The target was the DUF4865 family protein from Luteimonas fraxinea.

Target sequence: MLVTHYAIPLADAQLAEIRERIRVIGPDFDVLPGLAAKLFLLASDTPCYALYYLWRTPDALHDFLDGPRFAALCERFGRPELTHYLTRAPVLPFVPGQRLDIAPSTGTPIAGDVLLDDLRLGGRTTLRSAAHGRFEVVYVAGSHNLPATLS

Starting minibinder sequence: MPSEEEERERRERRRRYRELRREVRQILRAVSGGSPRFWEFIRDARNAVRRLNRELGDEDDEEDLR

Modelled complex:
Amino acid sequence: MLVTHYAIPLADAQLAEIRERIRVIGPDFDVLPGLAAKLFLLASDTPCYALYYLWRTPDALHDFLDGPRFAALCERFGRPELTHYLTRAPVLPFVPGQRLDIAPSTGTPIAGDVLLDDLRLGGRTTLRSAAHGRFEVVYVAGSHNLPATLS
Amino acid sequence: MPSEEEERERRERRRRYRELRREVRQILRAVSGGSPRFWEFIRDARNAVRRLNRELGDEDDEEDLR
């Protein structure tokens, strides 16, 4: 599956504002066409707002980049540098409140790792749940947040 | 029999690179046209194929370079 990432440097004073933004807009991505999941991350040490999108198809990425939500992001924060990856992960197996390490892959993958193959630079990045990880998972958008169909 | 583990790791890495190259080529064939922002993705995908061709010791396909 295709992954798109960008990160936005923040001032310390912006962390609460961006957390509130995630709370308000995050659920809109639960129903975004062709998006399997979206990971909303915050780091408070060197303040940073980071996003990972898991796309079902390349056309979904194309439509998003031409769509109003990416336009709104660019208006708010300026145009970020995008990084695209390929992954075999069918989901982003993280939940709000977890912390992540995000680093160049080393050693053998462990259960729950998401492995990202960098299309521009080459190499592999690992997303790993870790108690002292730099990034907090604030929200995870996807159809898993929608009410179950009654049977 | 030095490095049976190293040889296994090399074969697994080569298999992974071939699979990645195949997937990127499939994406490139499936897309047509797009915005300037999407062209950055296309450029990166084409460069990934060139890099994987070098890693695998294969020549570039002309279709990959267009």
């Amino acid at each position: 599956m295709l992954v798109t990432h960008y990160a936005i440097p923040l001032a310390d004073a912006q962390l609460a504002e961006i957390r509130e933004r995630i709370r308000v807009i995050g659920p809109d991505f639960d129903v975004l066409p062709g998006l399997a999941a979206k990971l909303f991350l915050l780091a408070s040490d060197t303040p940073c707002y980071a996003l990972y999108y898991l796309w079902r198809t390349p056309d979904a990425l194309h439509d998003f980049l031409d769509g109003p939500r990416f336009a709104a992001l660019c208006e708010r924060f300026g145009r970020p540098e995008l990084t695209h990856y390929l992954t075999r992960a069918p989901v982003l197996p993280f939940v709000p409140g977890q912390r992540l390490d995000i680093a160049p892959s080393t050693g053998t993958p462990i259960a729950g790792d998401v492995l990202l193959d960098d299309l521009r630079l080459g190499g592999r990045t690992t997303l790993r749940s870790a108690a002292h990880g730099r990034f907090e998972v604030v929200y995870v958008a996807g159809s898993h947040n929608l009410p179950a169909t009654l049977s | 029999m030095p490095s049976e583990e190293e040889e296994r790791e090399r074969r697994e890495r080569r298999r992974r690179y071939r699979e990645l190259r195949r997937e990127v080529r499939q994406i490139l064939r499936a897309v047509s046209g797009g915005s300037p922002r999407f062209w950055e993705f296309i450029r990166d995908a084409r460069n990934a194929v060139r890099r994987l061709n070098r890693e695998l010791g294969d020549e570039d396909d002309e279709e990959d370079l267009r």

All structures and binding effects here are computed predictions that would need experiments to confirm them.

## Candidate 1: position 16

The first candidate changed R to Y at position 16, in the binder's first helix. R16 had rested against the target's R124, putting two positive charges together. The way I see it, this was a predicted gain for binding. Y16 touched and hydrogen-bonded to the target's D117 and R124, and binder E23 gained a salt bridge to target R88. Trading repulsion for hydrogen bonds probably helped. This design became the reference, the best so far and the base for further changes.

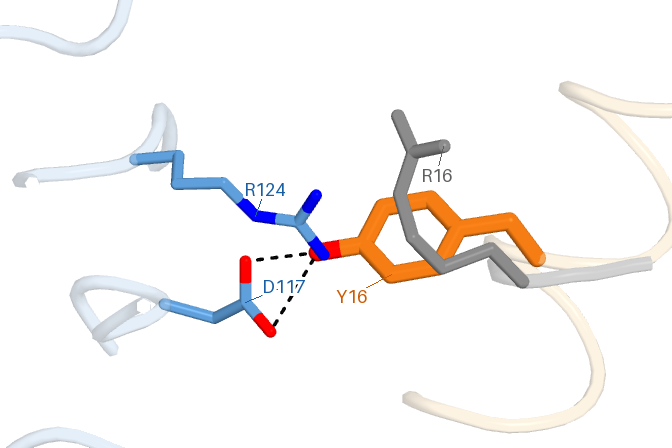
R to Y at position 16 beside D117 and R124, with the old side chain gray, the new one orange and target residues blue. The close-ups each come from a single predicted structure, whose polar contacts are dashed; some don't hold up in repeat predictions, and the text doesn't count them.

## Candidate 2: position 23

Next came E to I at position 23, replacing that bridge partner of the target's R88. Engineered into the reference, the change loosened predicted binding. I23 only grazed target L86, apparently a poor exchange for a charge pair, and E23 stayed.

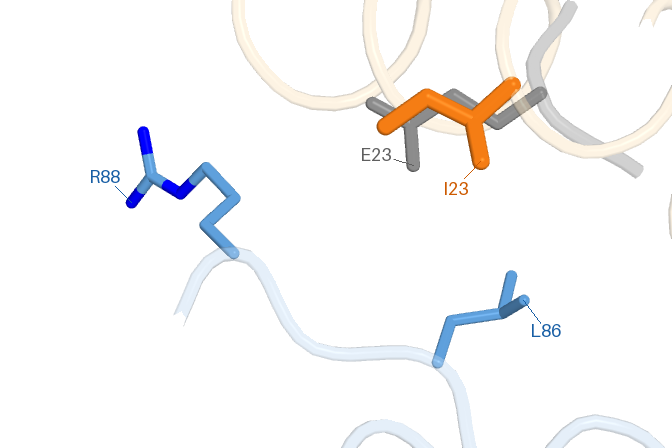
E to I at position 23, with the target's L86 and R88.

## Candidate 3: position 37

In the second helix, R to M at position 37 replaced a residue that touched the target's F70 and sat near its positive R79. With this change, the modelled association seemed to improve. M37 lay against target L65, F70, R79 and L82. A flexible, uncharged side chain likely suited this mostly greasy patch, and the candidate became the reference.

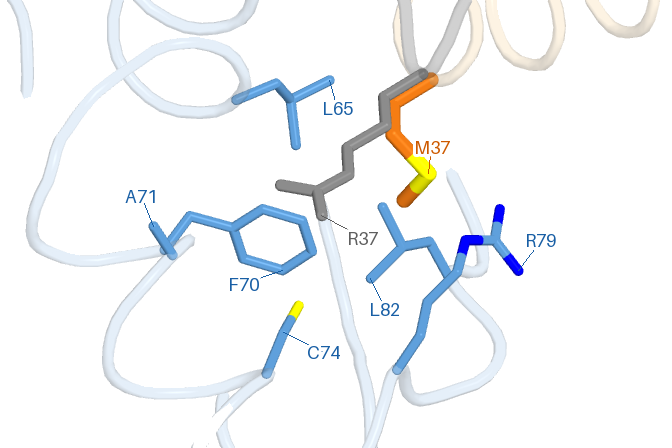
R to M at position 37, with target residues including L65, F70, R79 and L82.

## Candidate 4: positions 33 and 48

This candidate combined G to M at position 33, in the loop, with A to L at position 48, in the second helix. G33 had brushed the target's H62, and A48 had touched its L119. The variant's predicted affinity sank far below the reference.

M33 found no lasting partner, while L48 still met L119. The binder shifted, losing the links from its E23, S35 and M37 to target R88, D66 and F70, respectively. Extra bulk at either site could have been responsible, and neither change was kept.

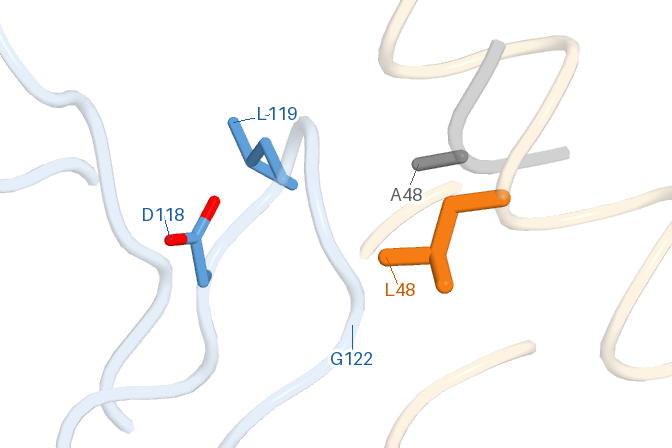
A to L at position 48, with the target's D118, L119 and G122.

## Candidate 5: positions 44 and 51

Here D to N at position 44 came with R to W at position 51, both in the second helix. D44 had touched the target's L119 and formed a salt bridge with its R120, while R51 had hydrogen-bonded to the backbone of target D118, L119 and R120. For this variant, computed affinity declined sharply. No reliable binding position emerged, so new contacts could not be read. Both changes removed polar links to one target loop, a plausible cause, and both were dropped.

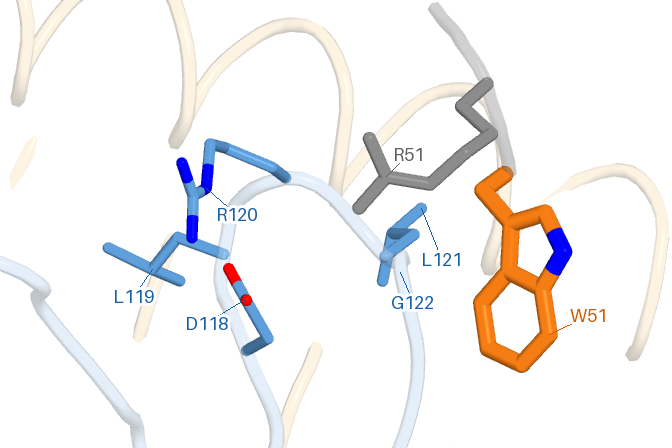
R to W at position 51, with the target's D118 through G122.

## Candidate 6: position 38

F to H at position 38 altered a second-helix ring nestled among the target's P58, L61, H62 and L65. The variant was expected to show weaker binding than the reference. H38 retained only H62 and L65, and binder F41 lost target L61, although binder Y16 picked up target R88. The smaller, more polar ring probably filled this hydrophobic site less well, so F38 remained.

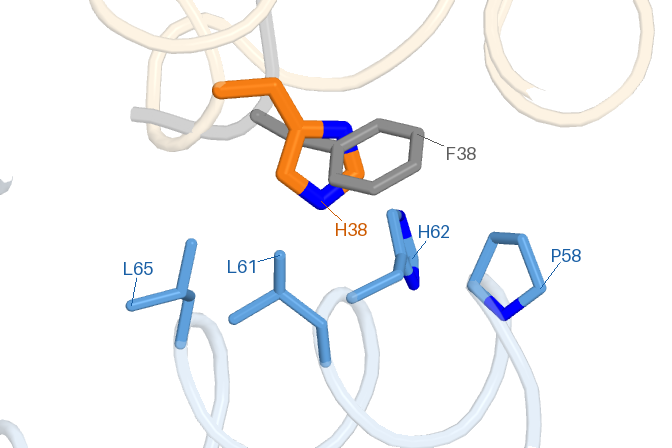
F to H at position 38, with the target's P58, L61, H62 and L65.

## Candidate 7: position 51

R to Y at position 51 tested, on its own, the residue bonded to the backbone of target D118, L119 and R120. As I read the prediction, it was a large loss for binding. The binder could not be placed with confidence. Arginine can donate hydrogen bonds to several backbone carbonyls at once, which tyrosine presumably could not imitate. R51 stayed.

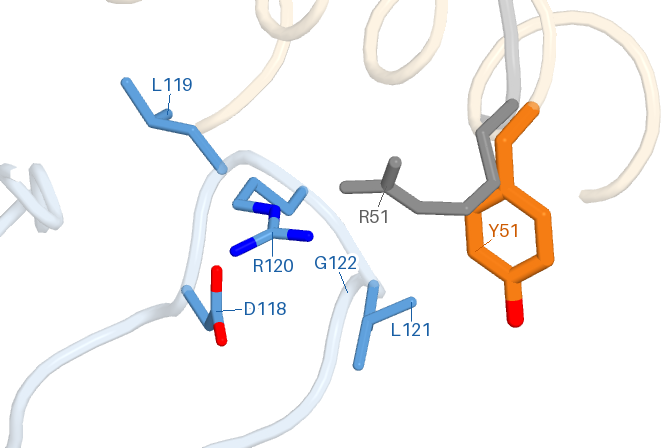
R to Y at position 51, with the target's D118 through G122.

## Candidate 8: position 41

F to N at position 41 replaced a second-helix ring that touched the target's L2, L61, H84 and L119. Built into the reference, it greatly loosened predicted binding, and no trustworthy arrangement of the complex appeared. A small polar amide likely could not fill this largely hydrophobic pocket. The change was discarded.

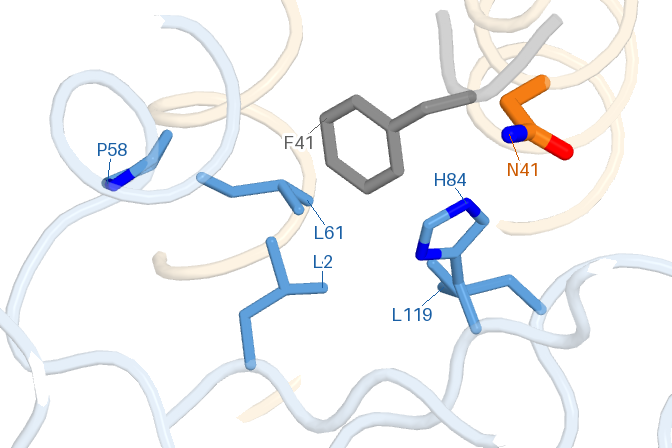
F to N at position 41, with target residues including L2, L61, H84 and L119.

## Candidate 9: positions 19 and 31

E to Q at position 19, in the first helix, was paired with V to A at position 31, in the loop. E19 had formed a salt bridge with the target's R88, and V31 had touched its P58. With both changes, the modelled association seemed to hold.

Q19 hydrogen-bonded to R88, and A31 still reached P58. Binder S32 gained hydrogen bonds to target D59, and binder Y16 met R88. These may have offset the lost charge pair, but the reference stood.

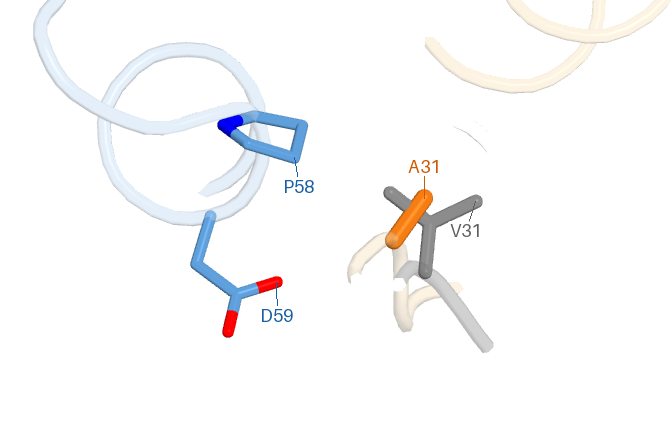
V to A at position 31, with the target's P58 and D59.

## Candidate 10: positions 41 and 51

This candidate made F to L at position 41 and R to M at position 51. F41 had occupied the pocket of target L2, L61, H84 and L119, and R51 had held the target's backbone from D118 to R120. The variant's computed affinity fell well below the reference.

L41 reached only L2 and H84, while M51 leaned on target L121 and G122 without the backbone bonds. Binder V31, S35 and M37 also lost contacts, and new links from binder E40 and R43 to target L82 and E81, respectively, evidently did not compensate. Either change could have caused the loss, and neither was kept.

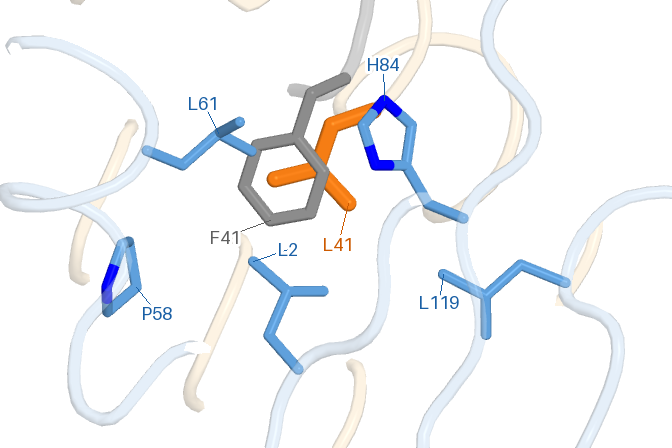
F to L at position 41, with target residues including L2, L61, H84 and L119.

## Candidate 11: position 43

R to K at position 43 changed a second-helix residue lying near the target's similarly charged R120. For this variant, predicted affinity held steady. K43 had no persistent target contact, suggesting that this swap mattered little to the interface. The reference kept R43.

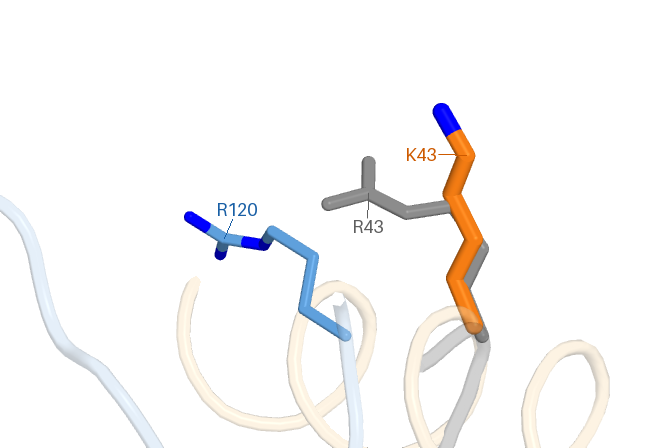
R to K at position 43, with the target's R120.

## Candidate 12: position 33

G to S at position 33 revisited the loop glycine that skimmed the target's H62. The variant was predicted to bind more weakly than the reference. Yet S33 hydrogen-bonded to H62, and binder E23 gained contact with target L86, so the contacts did not explain the result. Perhaps the loop needed glycine's backbone freedom. G33 stayed.

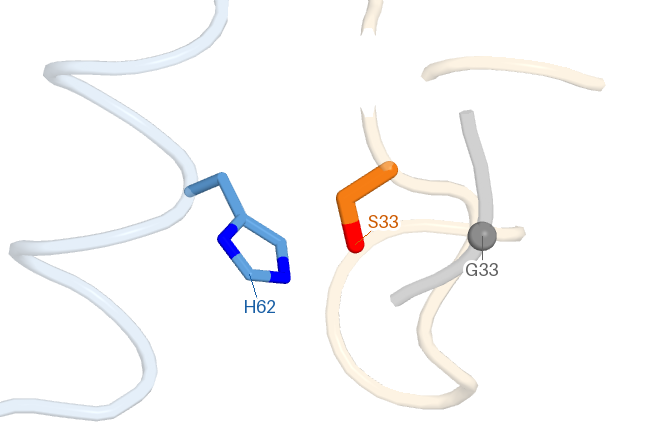
G to S at position 33, with the target's H62.

## Candidate 13: positions 16 and 24

In the first helix, Y to R at position 16 accompanied V to L at position 24. Y16 had hydrogen-bonded to the target's D117 and R124, and V24 had touched its L86. To my eye, the pair was a predicted gain for binding.

The restored R16 now formed a salt bridge with D117, though it again sat near R124, and L24 reached both L86 and target L119. Binder E23 lost its bridge to target R88, and binder D44 lost touch with L119. The longer leucine and new charge pair may have outweighed those losses, but their shares could not be separated. Both changes entered the reference.

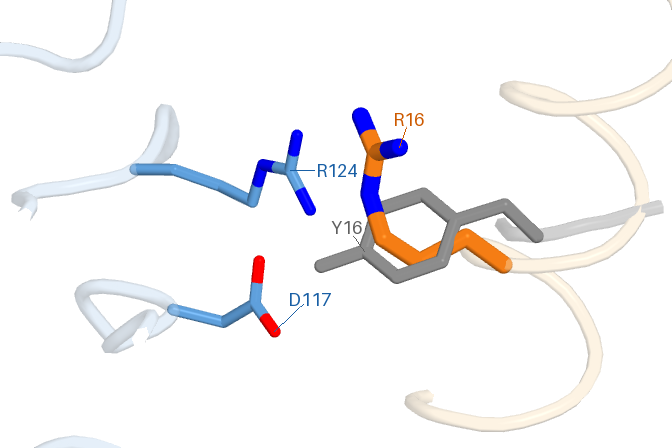
Y to R at position 16, with the target's D117 and R124.

## Candidate 14: positions 20 and 31

L to N at position 20, in the first helix, came with V to A at position 31. L20 had rested on the target's L86 and D117, while V31 by then had no stable partner. Introduced into the reference, the changes tightened predicted binding.

N20 kept L86 and hydrogen-bonded to target R88 and D117, and A31 touched target P58. Binder E23 regained its bridge to R88, while binder M37 lost target L65. An amide plausibly suited a spot between two charged residues, though neither change was tested alone. This became the reference.

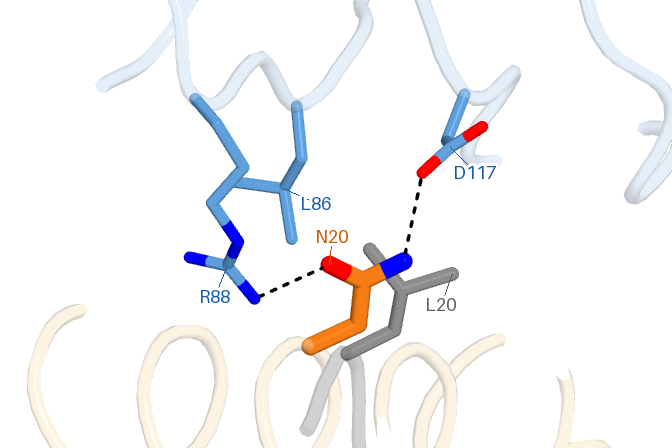
L to N at position 20, with the target's L86, R88 and D117.

## Candidate 15: positions 30 and 39

A to E at position 30, in the first helix, was combined with W to R at position 39, in the second. A30 had only grazed the target's P58 and D59, and W39 had no regular contact. With these changes, the computed association appeared to hold. E30 grazed the same residues and R39 found no partner, so both sites were probably peripheral. Neither change was carried forward.

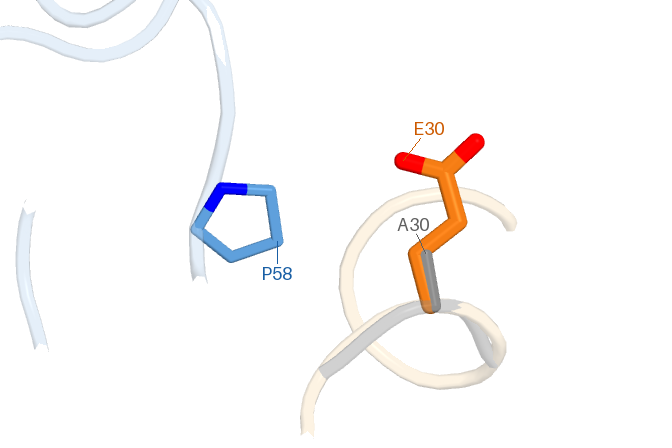
A to E at position 30, with the target's P58.

## Candidate 16: position 32

S to T at position 32 added a methyl group to a loop residue in faint contact with the target's D59 and H62. The variant's predicted affinity sank far below the reference. The binder took a different position on the target, and T32 made no lasting contact. Losing such light contacts hardly explained this, though a branched side chain may have disturbed the loop. S32 stayed.

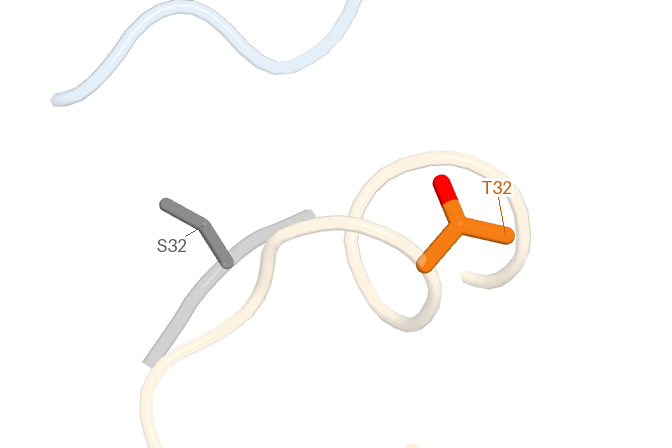
S to T at position 32, with the old binder laid onto the new pose and no target residue close enough to draw.

## What this target wants

The best design was candidate 14, with a confidently modelled interface and far better predicted binding than the start. It carried L to N at position 20, V to L at position 24, V to A at position 31 and R to M at position 37, with position 16 back to R.

Final sequence: MPSEEEERERRERRRRYRENRRELRQILRAASGGSPMFWEFIRDARNAVRRLNRELGDEDDEEDLR

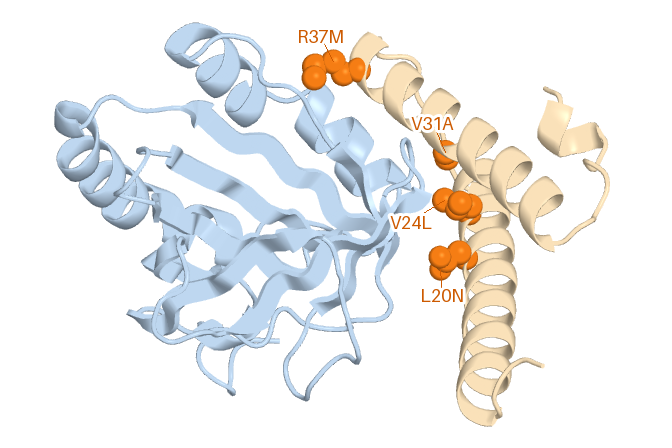
The final complex, with the target pale blue, the binder pale orange and side chains that differ from the start as orange spheres.

The predictions favored a hydrophobic center on the binder: F41 in the pocket of target L2, L61, H84 and L119, F38 against target P58, L61 and H62, and uncharged M37 by target F70, R79 and L82. Binder L24 and A48 covered target L119, while I27 and A31 met target P58.

Around that center, they favored well-matched polar groups. Binder R51 held the backbone of target D118 to R120, and every candidate replacing it fared far worse. Binder E19, N20 and E23 engaged target R88, and binder R16 and N20 engaged target D117, although Y also served at position 16.

The predictions argued against smaller polar residues at binder positions 38 and 41, trading E23 for a hydrophobic residue, placing a positive charge at 37, and enlarging loop residues S32 or G33. Positions 30, 39 and 43 appeared to tolerate the changes tried.